The target was the biotin carboxyl carrier protein of acetyl-CoA carboxylase from Actinomycetes.

Target sequence: MATHEISTPLPGIFYRSPGPGKPPYVSEGDHVDAGQAIGLVEIMKQFSEVKSDVAGVIDEFVVDDLGEVDPGTVIAILTEDQ

Starting binder sequence: SEEEMTEEDEEMFREWYRERLRMHRRFLGEPEDEEEIERLMRPDPEMYQRMREAYRRRLARLRRALQ

Structure prediction before any mutation:
């Protein structure tokens, strides 16, 4: 089993959902596919999806909804599929 | 709390929040007219307070960085 960190190269605000009244993209304990969006980062009044680069299970969101991020901030920790 | 928001800070927060709501609606392809945005700002008091607290933390960081 390999632990994998998802981080952002971009500074901004992290969102767990695509908008008000919408469910989160994924929750802790959920399985995700490679390329699957797990959240949204706002940068200069535009959004960019944060995507997992591996298939695996979300262990933890290190950054909470509406949390500020800097380049290289770890957003989530996953256990990668074997 | 770390810092109290002034009346000016509160007004700036409300404009900031409205802008974020418009951004989210645009991202989702949903209506962003003023009436719709005001509706979103009122029916979910929990989200409003969460956004306000996030804004307050941002202000505190900014002010600390400007020392």
């Amino acid at each position: 089993m390999a632990t994998h960190e998802i981080s952002t190269p971009l500074p901004g605000i992290f969102y767990r959902s695509p908008g008000p009244g919408k469910p989160p993209y994924v929750s802790e304990g959920d399985h995700v596919d490679a390329g699957q969006a797990i959240g949204l980062v706002e940068i200069m009044k535009q959004f960019s999806e944060v995507k997992s680069d591996v298939a695996g299970v979300i262990d933890e969101f290190v950054v909470d909804d509406l949390g500020e991020v800097d380049p290289g901030t770890v957003i989530a920790i996953l256990t990668e599929d074997q | 709390s770390e810092e109290e928001m002034t009346e000016e800070d509160e007004e700036m927060f409300r404009e900031w929040y409205r802008e974020r709501l418009r951004m989210h609606r645009r991202f989702l392809g949903e209506p962003e007219d003023e009436e719709e945005i005001e509706r979103l700002m009122r029916p979910d008091p929990e989200m409003y307070q969460r956004m306000r607290e996030a804004y307050r933390r941002r202000l505190a960081r900014l002010r600390r960085a400007l020392q």

All structures and effects on binding reported here were computational predictions, not measurements.

## Mutant 1: F27I+M51I

The predicted effect of F27I+M51I on binding was strongly detrimental relative to the parent, the best design so far. In the parent, binder F27 (helix 1) lay against target P18, L40, F47 and E49, and binder M51 (helix 3) against target L66. The mutant could not be placed reliably on the target. Short, β-branched isoleucine may have lacked the reach of either original side chain, although the two effects were not separated.

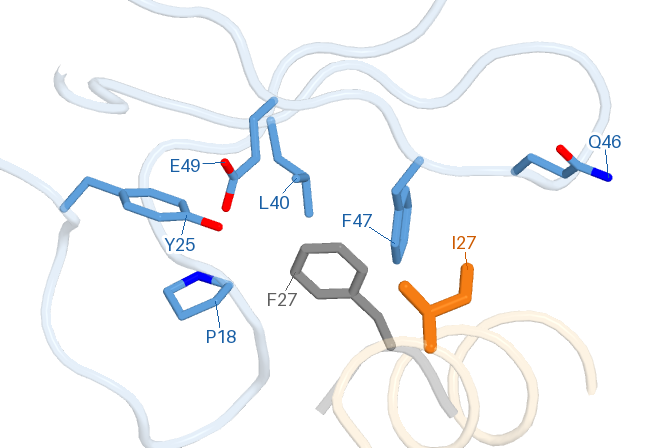
F27I overlaid on the parent's pose, with the old side chain gray, the new one orange, and target residues including P18, L40, F47 and E49 blue. Each close-up shows one of several predicted models, with close polar atoms joined by dashes; a bond that most other predictions lack is treated as absent in the text.

## Mutant 2: E19W+A54W

Compared with the parent, E19W+A54W was predicted to bind far worse. Binder E19 (helix 1) had only grazed target K45, while A54 (helix 3) had rested on target L66. No well-defined complex emerged. A close approach that suited alanine may have left no room for an indole ring, but E19W could also have contributed.

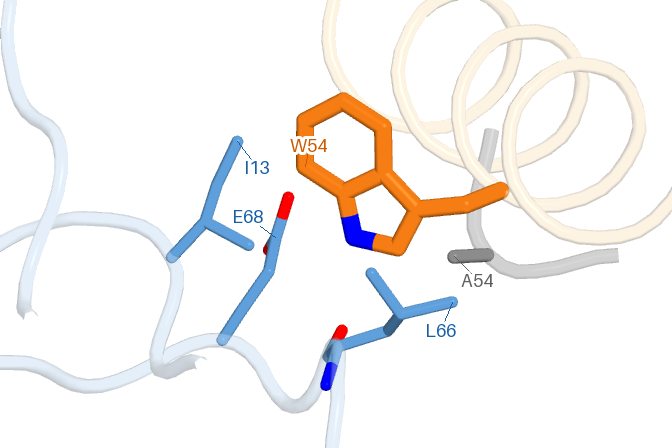
A54W with target I13, L66 and E68.

## Mutant 3: M23W

For M23W, modelled binding deteriorated sharply relative to the parent. Binder M23 (helix 1) had nestled against target E42, K45 and F47, and this substitution alone left the binding mode uncertain. Flexible methionine can adapt to an aromatic ring and the aliphatic stems of charged residues, whereas tryptophan was probably too bulky and rigid.

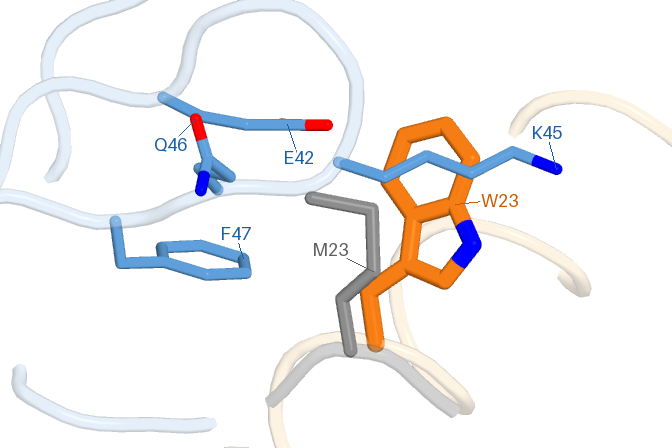
M23W with target E42, K45, Q46 and F47.

## Mutant 4: H24Y+R58N

H24Y+R58N was likely detrimental to binding, according to the prediction. In the parent, binder H24 (helix 1) contacted target Y15, G19, P20 and F47 and hydrogen-bonded to the target P18 backbone, while binder R58 (helix 3) lay along target E68. The mutant's placement was unreliable. Tyrosine may have been too long for the site, or short, neutral asparagine a poor partner for the glutamate.

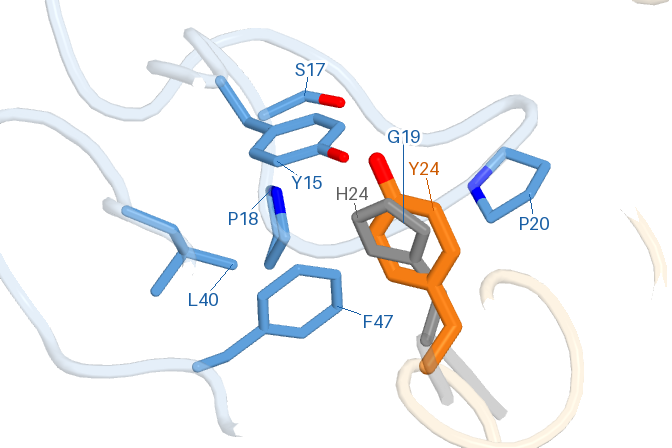
H24Y with target Y15, P18, G19, P20 and F47.

## Mutant 5: H24W+A65R

When modelled, H24W+A65R performed about like the parent, which was retained. Binder W24 kept the packing against target Y15, G19, P20 and F47 but lost the hydrogen bond to the target P18 backbone. Binder position 65 (helix 3) made no persistent contact before or after. The hydrogen bond thus appeared dispensable here, perhaps offset by the larger aromatic surface.

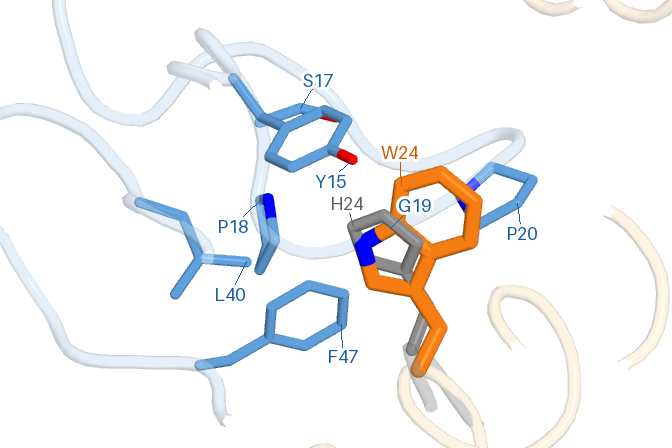
H24W with target Y15, P18, G19, P20 and F47.

## Mutant 6: H24E+F27L

With H24E+F27L, the predicted complex seemed much more loosely bound. Both substitutions removed helix 1 rings that had met target P18 and F47, and no dependable arrangement remained. Burying a carboxylate on this largely nonpolar surface would be costly, and leucine may have covered it less well than phenylalanine; either could account for the loss.

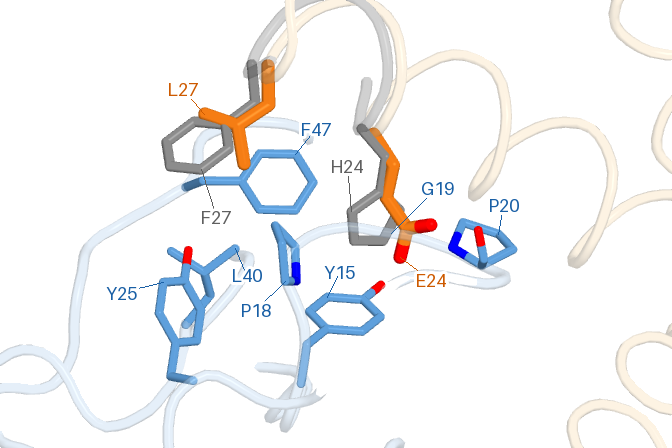
H24E+F27L with target Y15, P18, P20, L40 and F47.

## Mutant 7: D44L+M51F

The computed effect of D44L+M51F on binding was favorable, and this mutant became the parent. Whereas binder M51 had reached only target L66, F51 also lay against target Y15 and P20. Binder position 44, in a loop, had no lasting contact as aspartate or leucine. The contacts suggested that the phenyl ring helped by spanning a wider hydrophobic patch, although the substitutions were not tested separately.

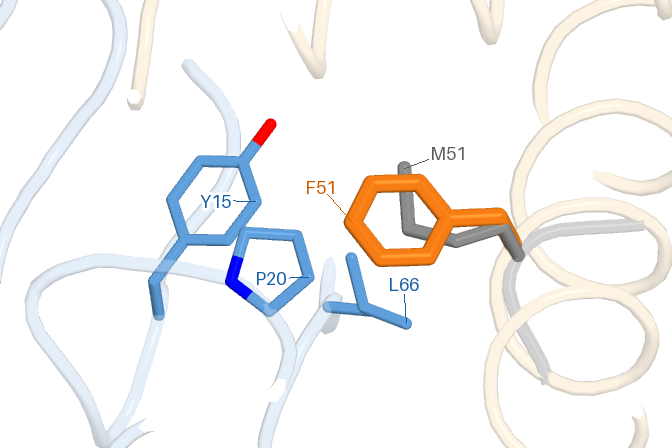
M51F with target Y15, P20 and L66.

## Mutant 8: F27K+R61N

Next to the new parent, F27K+R61N was expected to bind much worse. Binder F27 had covered target L40, F47 and E49, and binder R61 (helix 3) had formed salt bridges with target E68 and D70. The mutant's interface was not resolved with confidence. Placing a charge on a mostly hydrophobic patch and removing one from an acidic patch were both plausible causes.

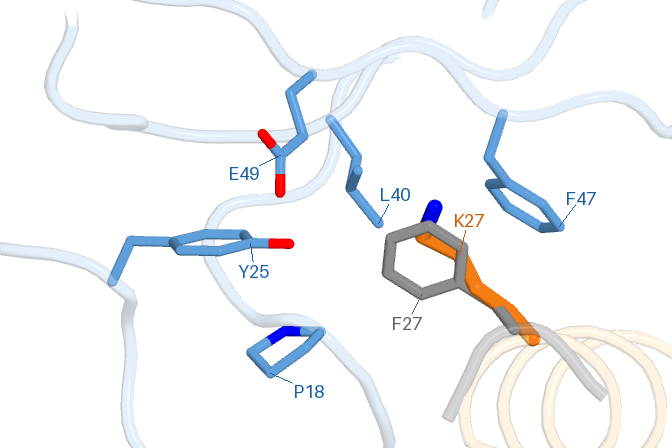
F27K with target P18, Y25, L40, F47 and E49.

## Mutant 9: H24W+P45N

For H24W+P45N, predicted binding fell far below that of the parent. Binder H24 had held its site beside target Y15, P20 and F47, whereas P45 (helix 3) had made no steady contact. No trustworthy complex was obtained. Because tryptophan had been tolerated in mutant 5, loss of a proline that shaped the start of helix 3 was a possible cause. Alternatively, W24 may have fitted less well once the binder carried F51.

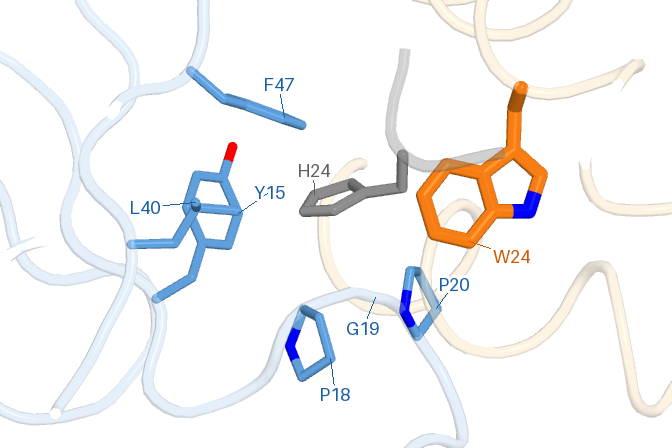
H24W overlaid on the parent's pose, with target Y15, P18, G19, P20 and F47.

## Mutant 10: E19H+R50P

E19H+R50P was predicted to be highly detrimental relative to the parent. In that design, binder E19 formed a salt bridge with target K45, and binder R50 (helix 3) formed one with target D65. The mutant had no clear binding orientation. Both substitutions removed complementary charges, and proline, which lacks a backbone amide hydrogen, may also have distorted the helix.

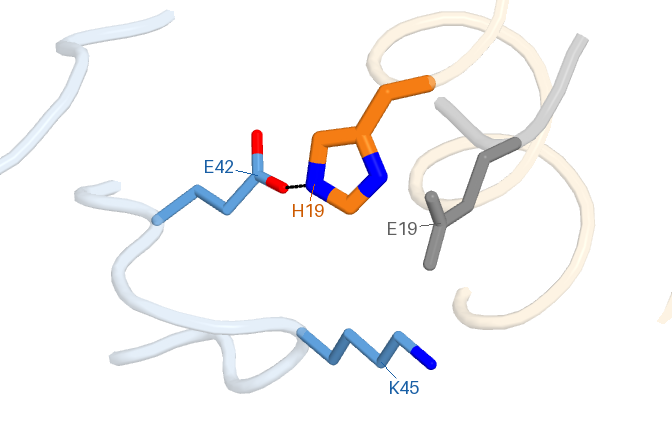
E19H with target E42 and K45.

## Mutant 11: R50F+R57Y

On computational assessment, R50F+R57Y greatly underperformed the parent. In helix 3, binder R50 had paired with target D65, and R57 had just brushed target L66. The mutant could not be positioned with confidence. Aromatic rings cannot replace a salt bridge, and the loss of positive charge probably suited this acidic stretch of the target poorly.

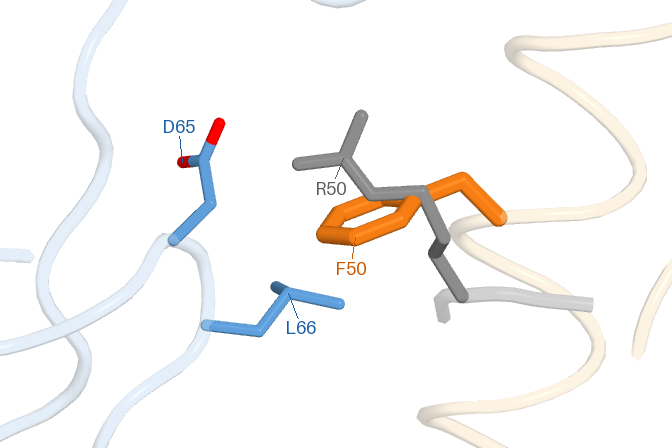
R50F with target D65 and L66.

## Mutant 12: P43E

With P43E, the modelled complex seemed much more tightly bound, and the mutant became the parent. Binder position 43 (helix 2) had no sustained target contact as either residue. However, the neighboring L44, introduced in mutant 7, now settled against target P20 and G21. The benefit therefore appeared indirect: removing proline's backbone constraint may have let the loop bring its leucine onto the target.

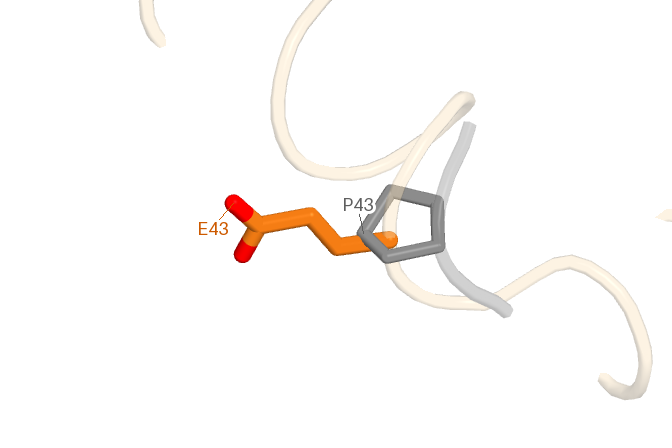
P43E, with no target residue near enough to be drawn.

## Mutant 13: E19D+E30Q

The predicted effect of E19D+E30Q on binding was detrimental. The salt bridges from binder E19 to target K45 and from binder loop residue E30 to target K22 both gave way to glancing contacts. Aspartate kept the charge but shortened the reach, while glutamine kept the reach but lost the charge. Both properties seemed to matter for pairing with these lysines, although each substitution's share of the loss was unknown.

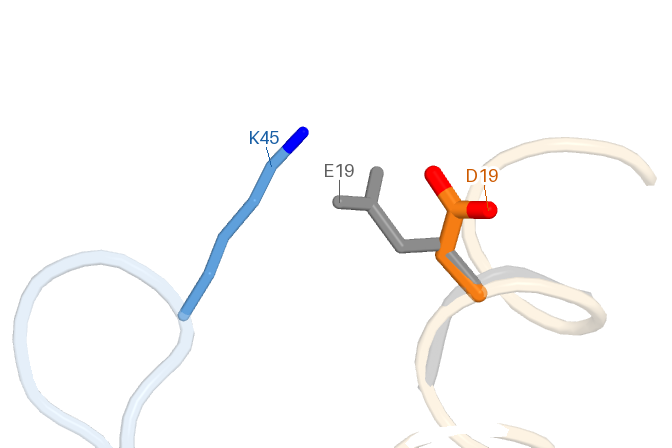
E19D with target K45.

## Mutant 14: E19L+F51L

Compared with the parent, E19L+F51L bound far worse in the prediction. Binder E19 had paired with target K45, and F51 had spanned target Y15, P20 and L66. The mutant's binding mode was uncertain. Leucine could not form the salt bridge at position 19 and may have been too small to replace the ring at position 51.

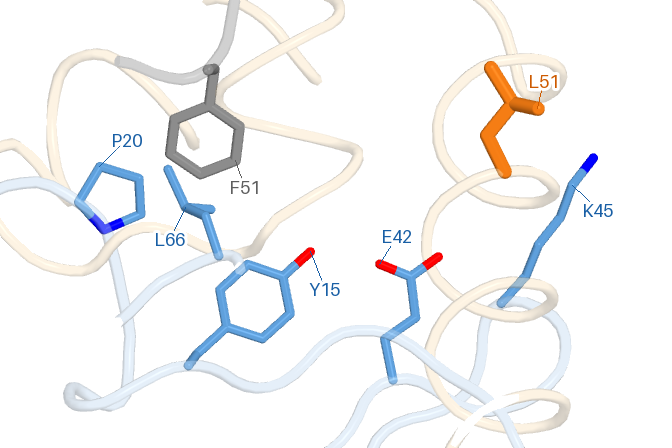
F51L overlaid on the parent's pose, with target Y15, P20 and L66.

## Mutant 15: E3D+H24F

For E3D+H24F, computed binding remained essentially unchanged, and the parent was kept. Binder loop position 3 made no stable contact in either form. Binder F24 replaced the hydrogen bond to target P18 with packing and preserved the histidine's other contacts. Elsewhere, binder Y17 gained contact with target P20, binder R25 no longer sat near the like-charged target K22, and binder L44 lost target G21. These gains and losses may have roughly cancelled.

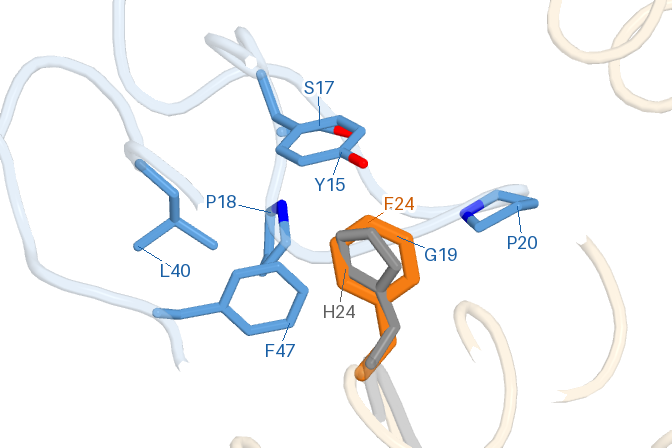
H24F with target Y15, P18, G19, P20 and F47.

## Mutant 16: H24F+M47A

H24F+M47A was predicted to be beneficial for binding and became the parent. Binder F24 again lay against target Y15, P18, G19, P20 and F47, with the same changes at binder Y17, R25 and L44. Binder A47 (helix 3) touched target P20, as methionine had. Since H24F had been neutral alongside E3D, the comparison pointed to M47A, at least in combination with F24. The smaller residue may have eased crowding around target P20, but the contacts alone did not explain the gain.

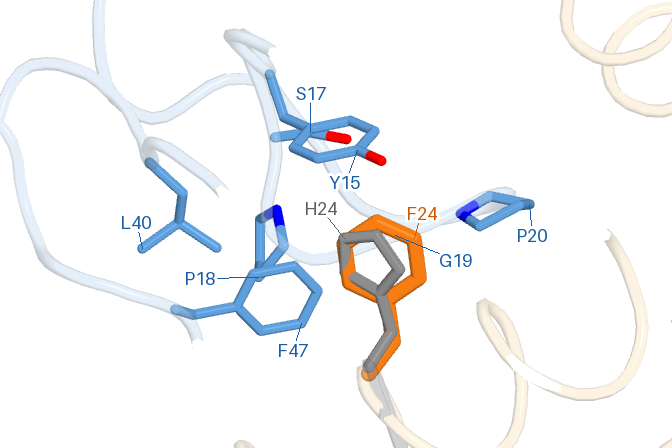
H24F with target Y15, S17, P18, G19, P20, L40 and F47.

## Mutant 17: F24W+F51M

When modelled, F24W+F51M underperformed the parent by a wide margin. Binder W24 contacted the same target residues as F24, but M51 retained only target L66, losing Y15 and P20. Binder Y17 also lost target P20 and L28 lost target K22, while L44 regained target G21. The result was consistent with an important role for the ring at position 51, although the bulkier tryptophan may also have displaced its neighbors.

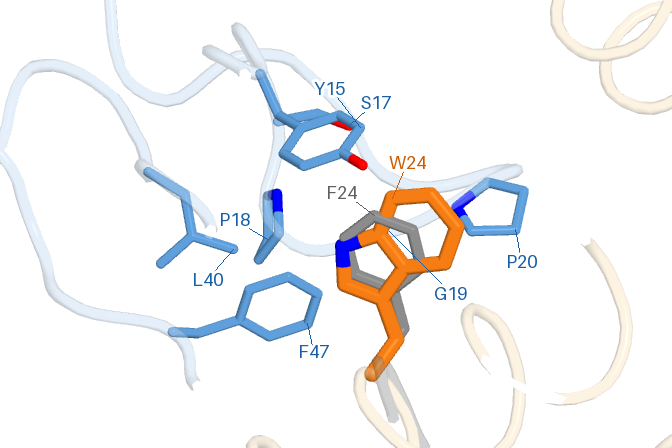
F24W with target Y15, P18, G19, P20 and F47.

## Mutant 18: A47F

With A47F, the predicted complex seemed more loosely bound. The new binder phenylalanine reached target G19 as well as P20, but binder Y17 and F51 both lost contact with that proline. A large side chain here apparently gained its own packing at the expense of better-placed neighbors, in keeping with the favorable result when alanine replaced methionine.

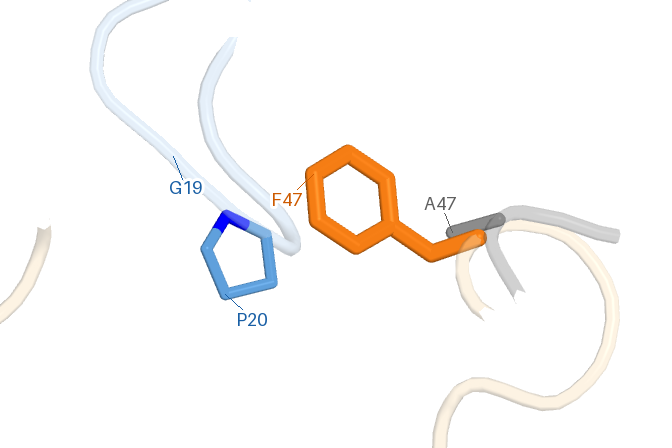
Binder A47F with target G19 and P20.

## Mutant 19: Y17A+R20H

The computed effect of Y17A+R20H on binding was severely detrimental. In helix 1, truncating binder Y17 removed its contact with target P20. Binder R20 had lain against target E42 and formed a salt bridge with it, whereas H20 offered only a hydrogen bond. Renewed contact between binder L44 and target G21 evidently did not compensate. Either the lost packing or the lost ion pair could have dominated.

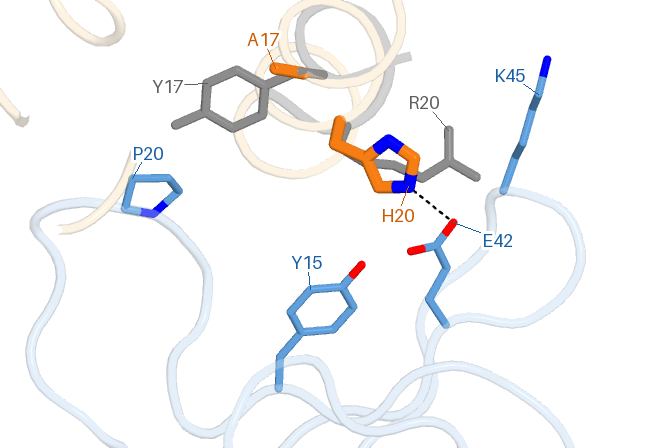
Y17A+R20H with target Y15, P20, E42 and K45.

## Final design and interface preferences

The best design was mutant 16, which carried H24F+P43E+D44L+M47A+F51 in place of M51 and was predicted to bind far better than the starting binder.

Final binder sequence: SEEEMTEEDEEMFREWYRERLRMFRRFLGEPEDEEEIERLMRELPEAYQRFREAYRRRLARLRRALQ

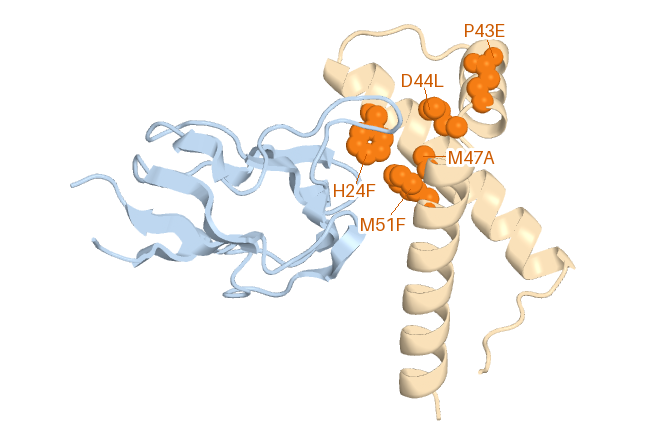
The final complex, with the target pale blue, the binder pale orange, and side chains that differ from the start shown as orange spheres.

The predictions favored a hydrophobic core over target Y15, P18, P20, L40, F47 and L66, supplied chiefly by phenylalanines at binder positions 24, 27 and 51 and a flexible methionine at 23. Binder Y17, L21, L44 and a small residue at 47 completed the packing around target P20, aided indirectly by glutamate in place of proline at 43. Binder L28 covered target P18 and K22, and A54 rested on target L66.

Around this core, the predictions favored complementary charges: binder R20 with target E42, binder E30 with target K22, and binder R58 and R61 with target E68. Binder E19 and R50 paired with target K45 and D65 in earlier parents, and mutants that altered them fared worse, though always alongside another substitution.

Single substitutions argued against large aromatics at binder positions 23 and 47. Paired substitutions argued, less directly, against nonaromatic residues at 24, 27 and 51, bulk at 54, proline at 50, and shortening or neutralizing the salt-bridge partners.